The binder covers one face of a Barstar family protein from a Geminicoccaceae bacterium, a surface made of strands, their neighboring loops and the start of the chain. The binder is a nanobody, numbered sequentially along its chain. All structures and outcomes here are computed, and none has been measured in an experiment.

Target sequence: MSGWPRVARLDGRQRTKAAVMRKLRRDLRLPRHFGGNLDALFDSLTTDVGGPVRVSWHVTKGAAAGLGDDLAPLRRTMEEAAAERPDLEVAIRG

Starting nanobody, the initial reference: QVQLVESGGGLVQPGGSLRLSCAASGFTLSNYLSSWVRQAPGEGFEWVSSIYPDGRTSDGDSAKGRFTTSRDDAKNTLYLQMSNLQPEDTGVYYCATILKWTPFDFTVSWGQGTQVTVSS

Predicted complex (target, then binder):
């Protein structure tokens, strides 16, 4: 069934925080006013996206290097959001 | 064979009530997260509500205060009790259960849907 449940797929092509946020916005169909920052991401994952949601992320060495200090806060934000709701699954490898 | 079958849809007047049923077979419904999802003509899918294995529910904005999702484990059946129905609630209502949820794939079983029409 097209468009449900909502799935975001991140891989090695997202090498900056901005690229991660754009992929999440597109795949999860976040609203246009989505600000692309960590607080906006947390609010969107916990409040704006209803129903079962899955985020899968294969963090390659190249993506980790490109993200640098942004990687850990991005990972933590998504994992904290998943702890708030049982119907949000976050799977991050690498 | 995994199967979900919805029933209970129909034509009601504004302000009316309906109870939708979703009978599950081939798996134990209470082991999985199940949801009601609806689609109005020409629209995308709208999540209505979910019920977790432990019986807790999560409701979308359209359902809060008007719709109640429940599960009868003995009958392996999911229910949606709808009240104070309005024309904007018109659509096909589906039950859906997430059977597999892995890092890179998932499997969802869908029913065929039941039509709800709210009109004078």
């Amino acid at each position: 069934m097209s468009g449900w449940p909502r799935v975001a797929r991140l891989d090695g092509r997202q090498r900056t925080k901005a690229a991660v946020m754009r992929k999440l916005r597109r795949d999860l169909r976040l609203p246009r006013h989505f600000g692309g920052n960590l607080d906006a991401l947390f609010d969107s994952l916990t409040t704006d996206v209803g129903g079962p949601v899955r985020v899968s992320w294969h963090v390659t060495k190249g993506a980790a290097a490109g993200l640098g200090d942004d990687l850990a806060p991005l990972r933590r934000t998504m994992e904290e959001a998943a702890a708030e709701r049982p119907d949000l699954e976050v799977a991050i490898r690498g | 064979q995994v199967q979900l079958v919805e029933s209970g849809g129909g034509l009601v007047q504004p302000g009316g009530s309906l109870r939708l049923s979703c009978a599950a077979s081939g798996f134990t419904l209470s082991n999985y997260l199940s949801s009601w999802v609806r689609q109005a003509p020409g629209e995308g899918f709208e999540w209505v509500s979910s019920i977790y294995p432990d019986g807790r529910t999560s409701d979308g904005d359209s359902a809060k205060g008007r719709f109640t999702t429940s599960r009868d484990d003995a009958k392996n059946t999911l229910y949606l009790q709808m009240s104070n129905l309005q024309p904007e609630d018109t659509g096909v209502y589906y039950c859906a259960t997430i059977l597999k949820w892995t890092p890179f794939d998932f499997t969802v079983s869908w029913g065929q849907g039941t039509q709800v029409t709210v009109s004078s």

## Lysine at 33

Q: The binder's Leu33, in CDR1, grazes target Pro52 and Asp87. What does the replacement L33K do?

A: Computed binding goes down sharply, and no reliable pose emerges. Lysine could in principle pair with Asp87, but its long, charged side chain may fit poorly beside the proline.

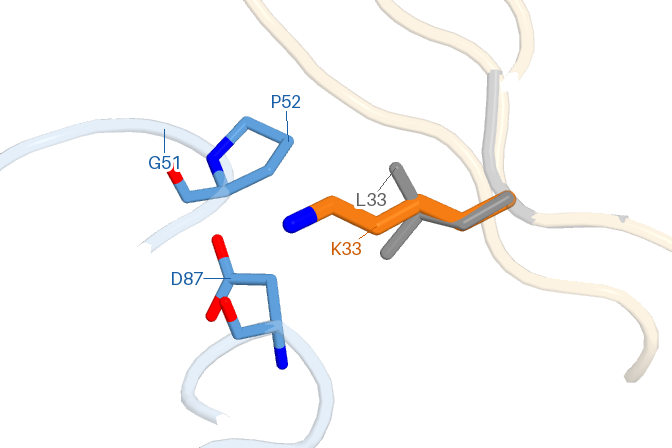
L33K is overlaid on the earlier pose near target Gly51, Pro52 and Asp87, with the old side chain gray, the new one orange and target residues blue. The close-ups each come from a single predicted structure, whose polar contacts are dashed; only those that persist from model to model count as bonds in the text.

## Aspartate at 52

Q: In CDR2, the binder's Tyr52 rests against target Pro86 and Asp87. How does Y52D fare?

A: The predicted effect is neutral, so the reference stays. Aspartate retains only the Pro86 contact, suggesting that the aromatic ring is dispensable.

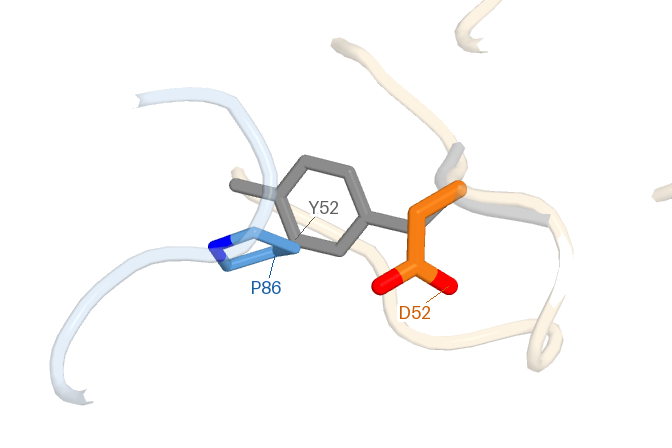
Y52D is shown by target Pro86, with the old binder overlaid on the new pose.

## Positions 52 and 105

Q: Y52F+D105G alters that same tyrosine and CDR3's Asp105, which brushes target Arg9 and Arg54. What follows?

A: This candidate comes out behind in the prediction, with an uncertain pose. It loses a hydroxyl and a negative charge while gaining backbone flexibility, and these effects cannot be separated.

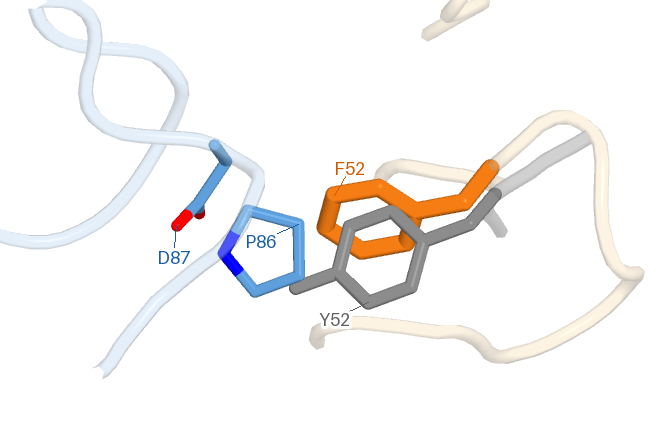
Y52F is shown with target Pro86 and Asp87.

## Isoleucine at 103

Q: Pro103 in CDR3 makes backbone hydrogen bonds to target Arg54 and Ser56 and touches Ala91. What about P103I?

A: Computed binding is essentially unchanged, and the reference stands. The Ser56 bond survives, while the Arg54 and Ala91 contacts go. Binder Ile98 and Val108 gain contact with target Trp4, perhaps compensating.

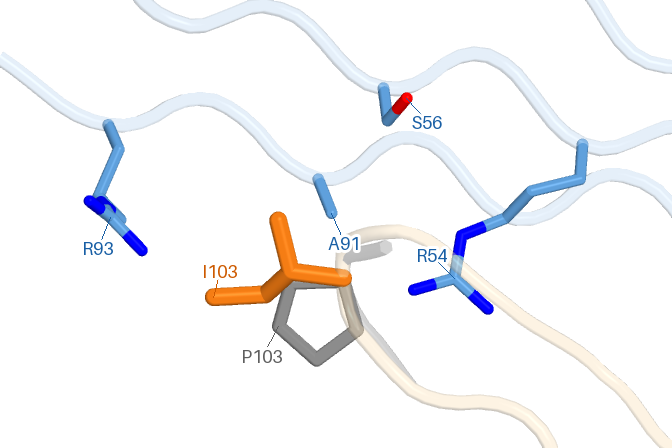
P103I is shown with target Arg54, Ser56, Ala91 and Arg93.

## Isoleucine at 99

Q: Leu99 in CDR3 has no lasting contact with the target. Does L99I matter?

A: It is predicted to stabilize the complex and becomes the reference. Isoleucine makes no steady contact either, but binder Phe104 trades target His58 for Ala91. Branching close to the backbone may reshape the loop.

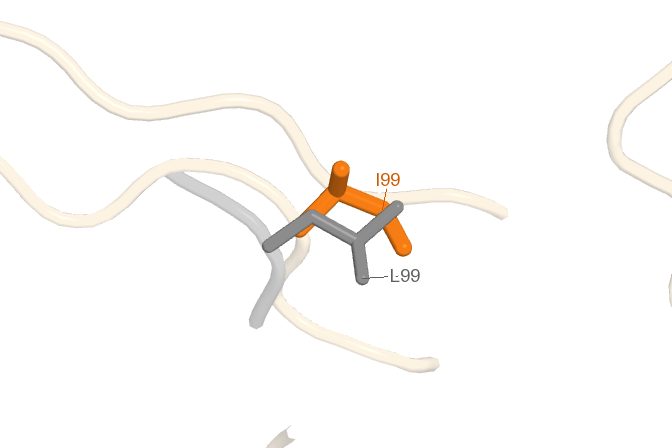
L99I is shown with no target residue near enough to draw.

## Positions 104, 106 and 108

Q: In CDR3, Phe104 meets target Ser56, Ala91 and Arg93; Phe106 meets Pro5, Val7 and Arg54; and Val108 meets Pro5. What does F104Q+F106L+V108A do?

A: The predicted effect is strongly negative, leaving no dependable pose. Removing so much nonpolar surface probably weakens the packing, though no single replacement can be blamed.

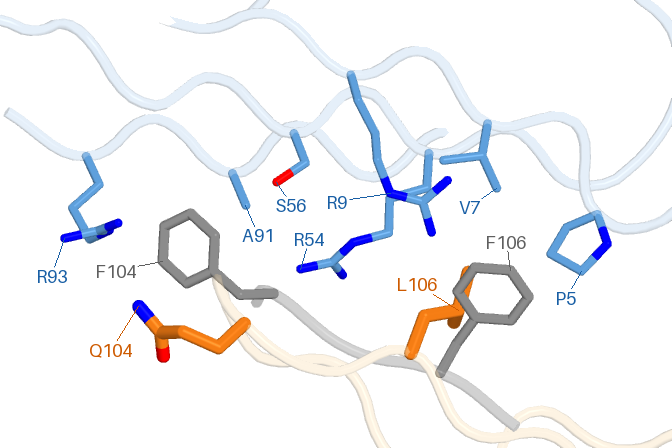
F104Q and F106L are shown with target Pro5, Val7, Arg9, Arg54, Ser56, Ala91 and Arg93.

## Arginine at 33

Q: Binder Leu33 now lies against target Pro52. How does L33R compare?

A: It comes out far behind in the prediction, and its placement is unresolved. As with lysine, a long, charged side chain seems ill suited to this spot.

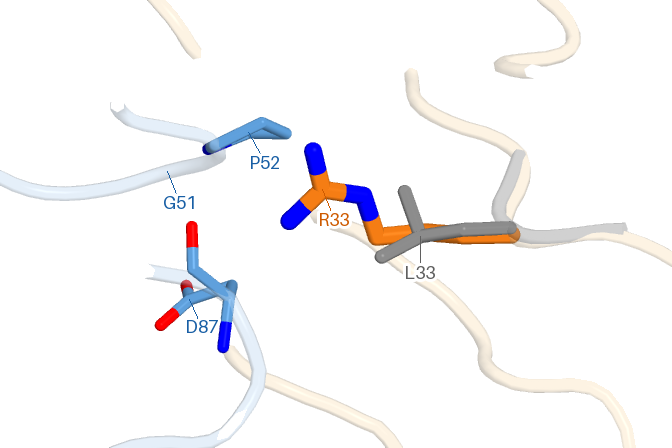
L33R is overlaid on the earlier pose near target Gly51, Pro52 and Asp87.

## Alanine at 108

Q: What happens with V108A alone, where the binder's valine touches target Pro5?

A: The replacement is computed to be unfavorable, and the pose becomes uncertain. Alanine is probably too short to cover the proline ring.

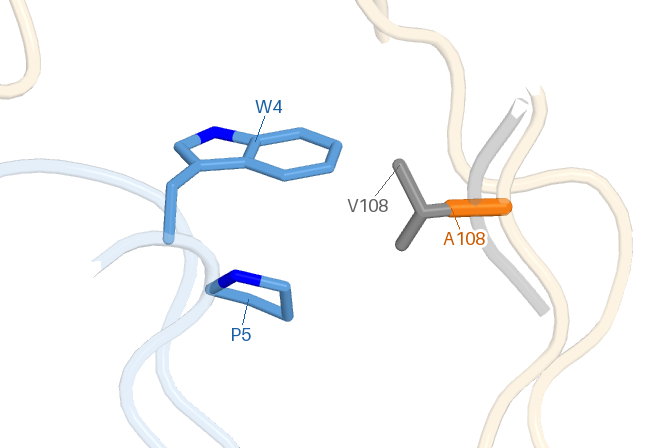
V108A is shown with target Trp4 and Pro5.

## Leucine at 52

Q: Binder Tyr52 still contacts target Pro86 and Asp87. What does Y52L bring?

A: Computed binding goes up, making this the reference. Leucine keeps the Pro86 contact, while binder Leu33 reaches target Asp87 and binder Ile98 reaches target Trp4. A compact nonpolar side chain may suit the proline and let its neighbors settle closer.

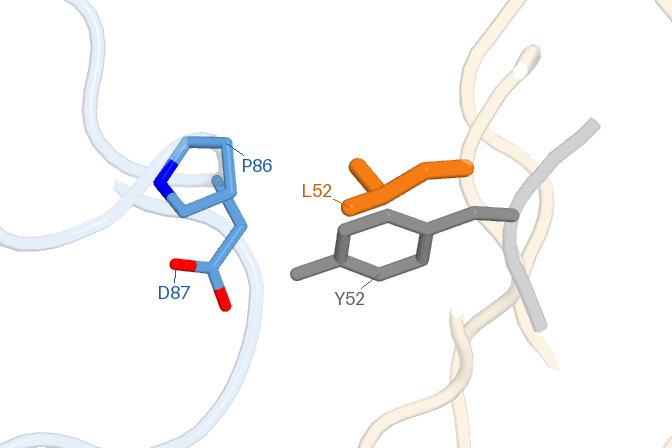
Y52L is shown with target Pro86 and Asp87.

## Tyrosine at 33

Q: With binder Leu33 against both Pro52 and Asp87 of the target, what is the effect of L33Y?

A: It is predicted to destabilize the complex greatly. Tyrosine touches the same residues, so the contacts offer no explanation. All three replacements here are longer than leucine, which hints at limited room.

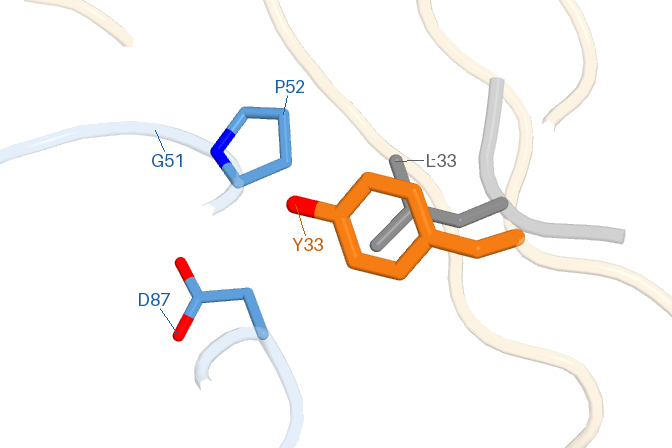
L33Y is shown with target Gly51, Pro52 and Asp87.

## Valine at 98

Q: Ile98 in CDR3 nestles against target Trp4, Pro5 and Pro52. How does I98V do?

A: The predicted effect is negative. Valine only grazes Pro5, so removing one carbon apparently leaves a gap among these rings.

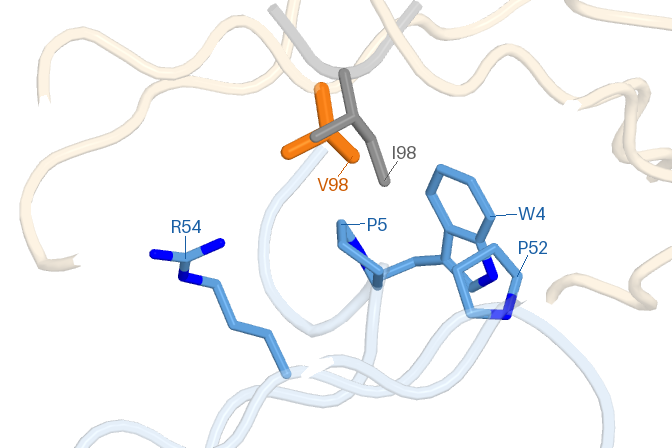
I98V is shown with target Trp4, Pro5, Pro52 and Arg54.

## Leucine at 106

Q: Binder Phe106 lies on target Val7 and Arg54. What does F106L do by itself?

A: Computed binding goes down. Leucine touches Pro5 instead, and although binder Trp101 gains contacts, binder Lys100 loses its salt bridge to target Glu89. The flat ring probably spans the valine and arginine better.

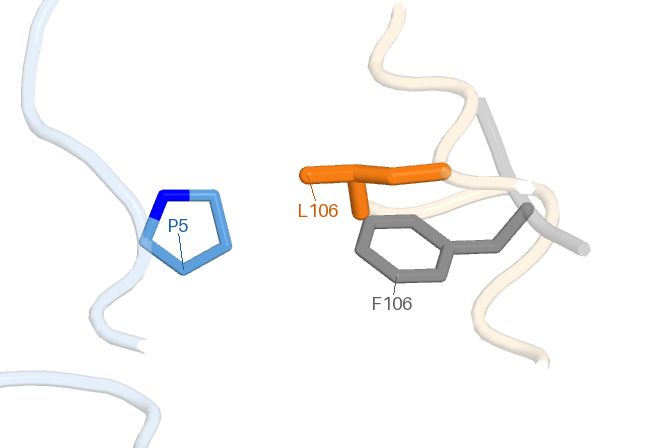
F106L is shown by target Pro5, with the old binder overlaid on the new pose.

## Arginine at 52

Q: Binder Leu52 sits against target Pro86. What comes of L52R?

A: This candidate is computed to be highly unfavorable. Arginine still touches Pro86 and binder Phe104 gains contacts, but binder Trp47 and Ile98 both lose target Trp4. The long, charged side chain may shift the nanobody off that tryptophan.

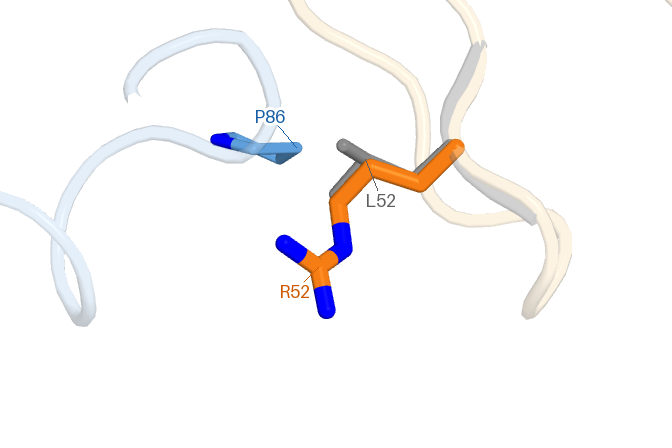
L52R is shown by target Pro86, with the old binder overlaid on the new pose.

## Positions 35 and 56

Q: Binder Ser35 contacts target Trp4, and Arg56 in CDR2 skims target Pro86. How does S35V+R56F fare?

A: The pair comes out behind in the prediction. Valine touches target Pro52 instead, phenylalanine finds no steady partner, and binder Ala96 and Ile98 lose Trp4. Valine may crowd the tryptophan's niche, though neither replacement is tried alone.

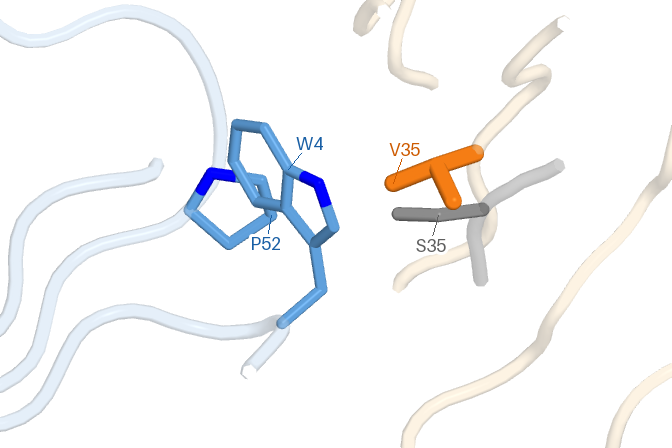
S35V is shown with target Trp4 and Pro52.

## Positions 100 and 108

Q: Binder Lys100 forms a salt bridge with target Glu89, and binder Val108 touches target Trp4 and Pro5. What does K100V+V108I do?

A: The predicted effect is positive, and this candidate becomes the reference. Val100 just brushes target Arg54, while Ile108 rests on Pro5. The salt bridge appears expendable and isoleucine may cover the proline better, but either replacement could be responsible.

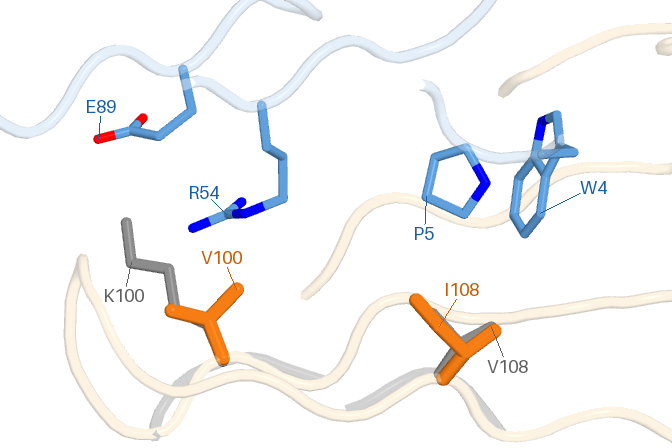
K100V and V108I are shown with target Trp4, Pro5, Arg54 and Glu89.

## Positions 50, 56 and 101

Q: Binder Ser50 grazes target Pro52, binder Arg56 leans on target Pro86, and binder Trp101 now lacks a steady contact. What about S50N+R56S+W101F?

A: Computed binding goes up, and all three are carried forward. Asn50 hydrogen-bonds to target Asp87, while binder Ser56 and Phe101 make no lasting contact. Binder Ser35 gains a hydrogen bond to target Trp4, and binder Ile98 reaches target Arg54. The new bonds plausibly help, though the credit cannot be divided.

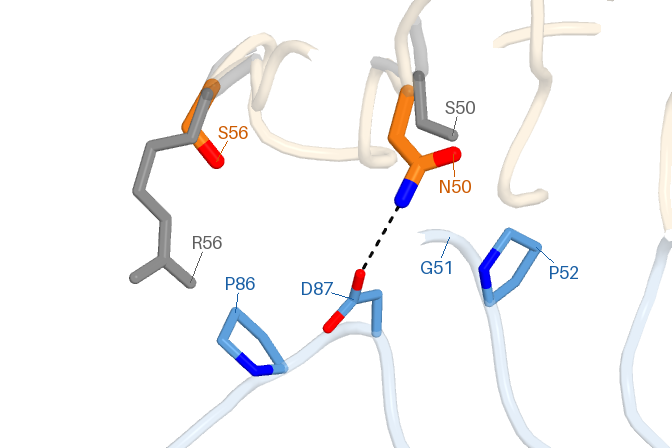
S50N and R56S are shown with target Gly51, Pro52, Pro86 and Asp87.

## What the predictions favor

The best design carries S50N+Y52L+R56S+L99I+K100V+W101F+V108I. It comes out far ahead of the start in the prediction, with moderate confidence in its interface.

Final sequence: QVQLVESGGGLVQPGGSLRLSCAASGFTLSNYLSSWVRQAPGEGFEWVSNILPDGSTSDGDSAKGRFTTSRDDAKNTLYLQMSNLQPEDTGVYYCATIIVFTPFDFTISWGQGTQVTVSS

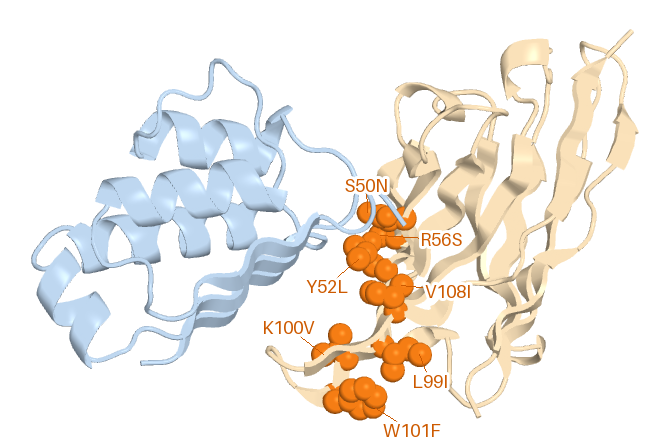
The final complex shows the target in pale blue, the binder in pale orange and the changed side chains as orange spheres.

The predictions favor enclosing target Trp4 with binder Val37, Trp47, Ala96, Ile98, Ile108 and Trp110, plus a small, hydrogen-bonding Ser35. Positions 98 and 108 need enough nonpolar bulk to cover target Pro5 as well.

Along the target's strands, the models favor an aromatic ring at binder 106 against Val7 and Arg54. The best design also keeps Phe104 near target Ala91 and Arg93, and a backbone hydrogen bond from position 103, where proline and isoleucine do about equally well.

By the target's loops, leucine is preferred at binder 33 against Pro52 and at binder 52 against Pro86, while binder Asn50 offers a polar partner for Asp87. Away from the contacts, isoleucine is favored over leucine at binder 99.

The predictions argue against longer side chains at binder 33, arginine at 52, smaller residues at 98, 106 or 108, and changes that loosen the packing around target Trp4.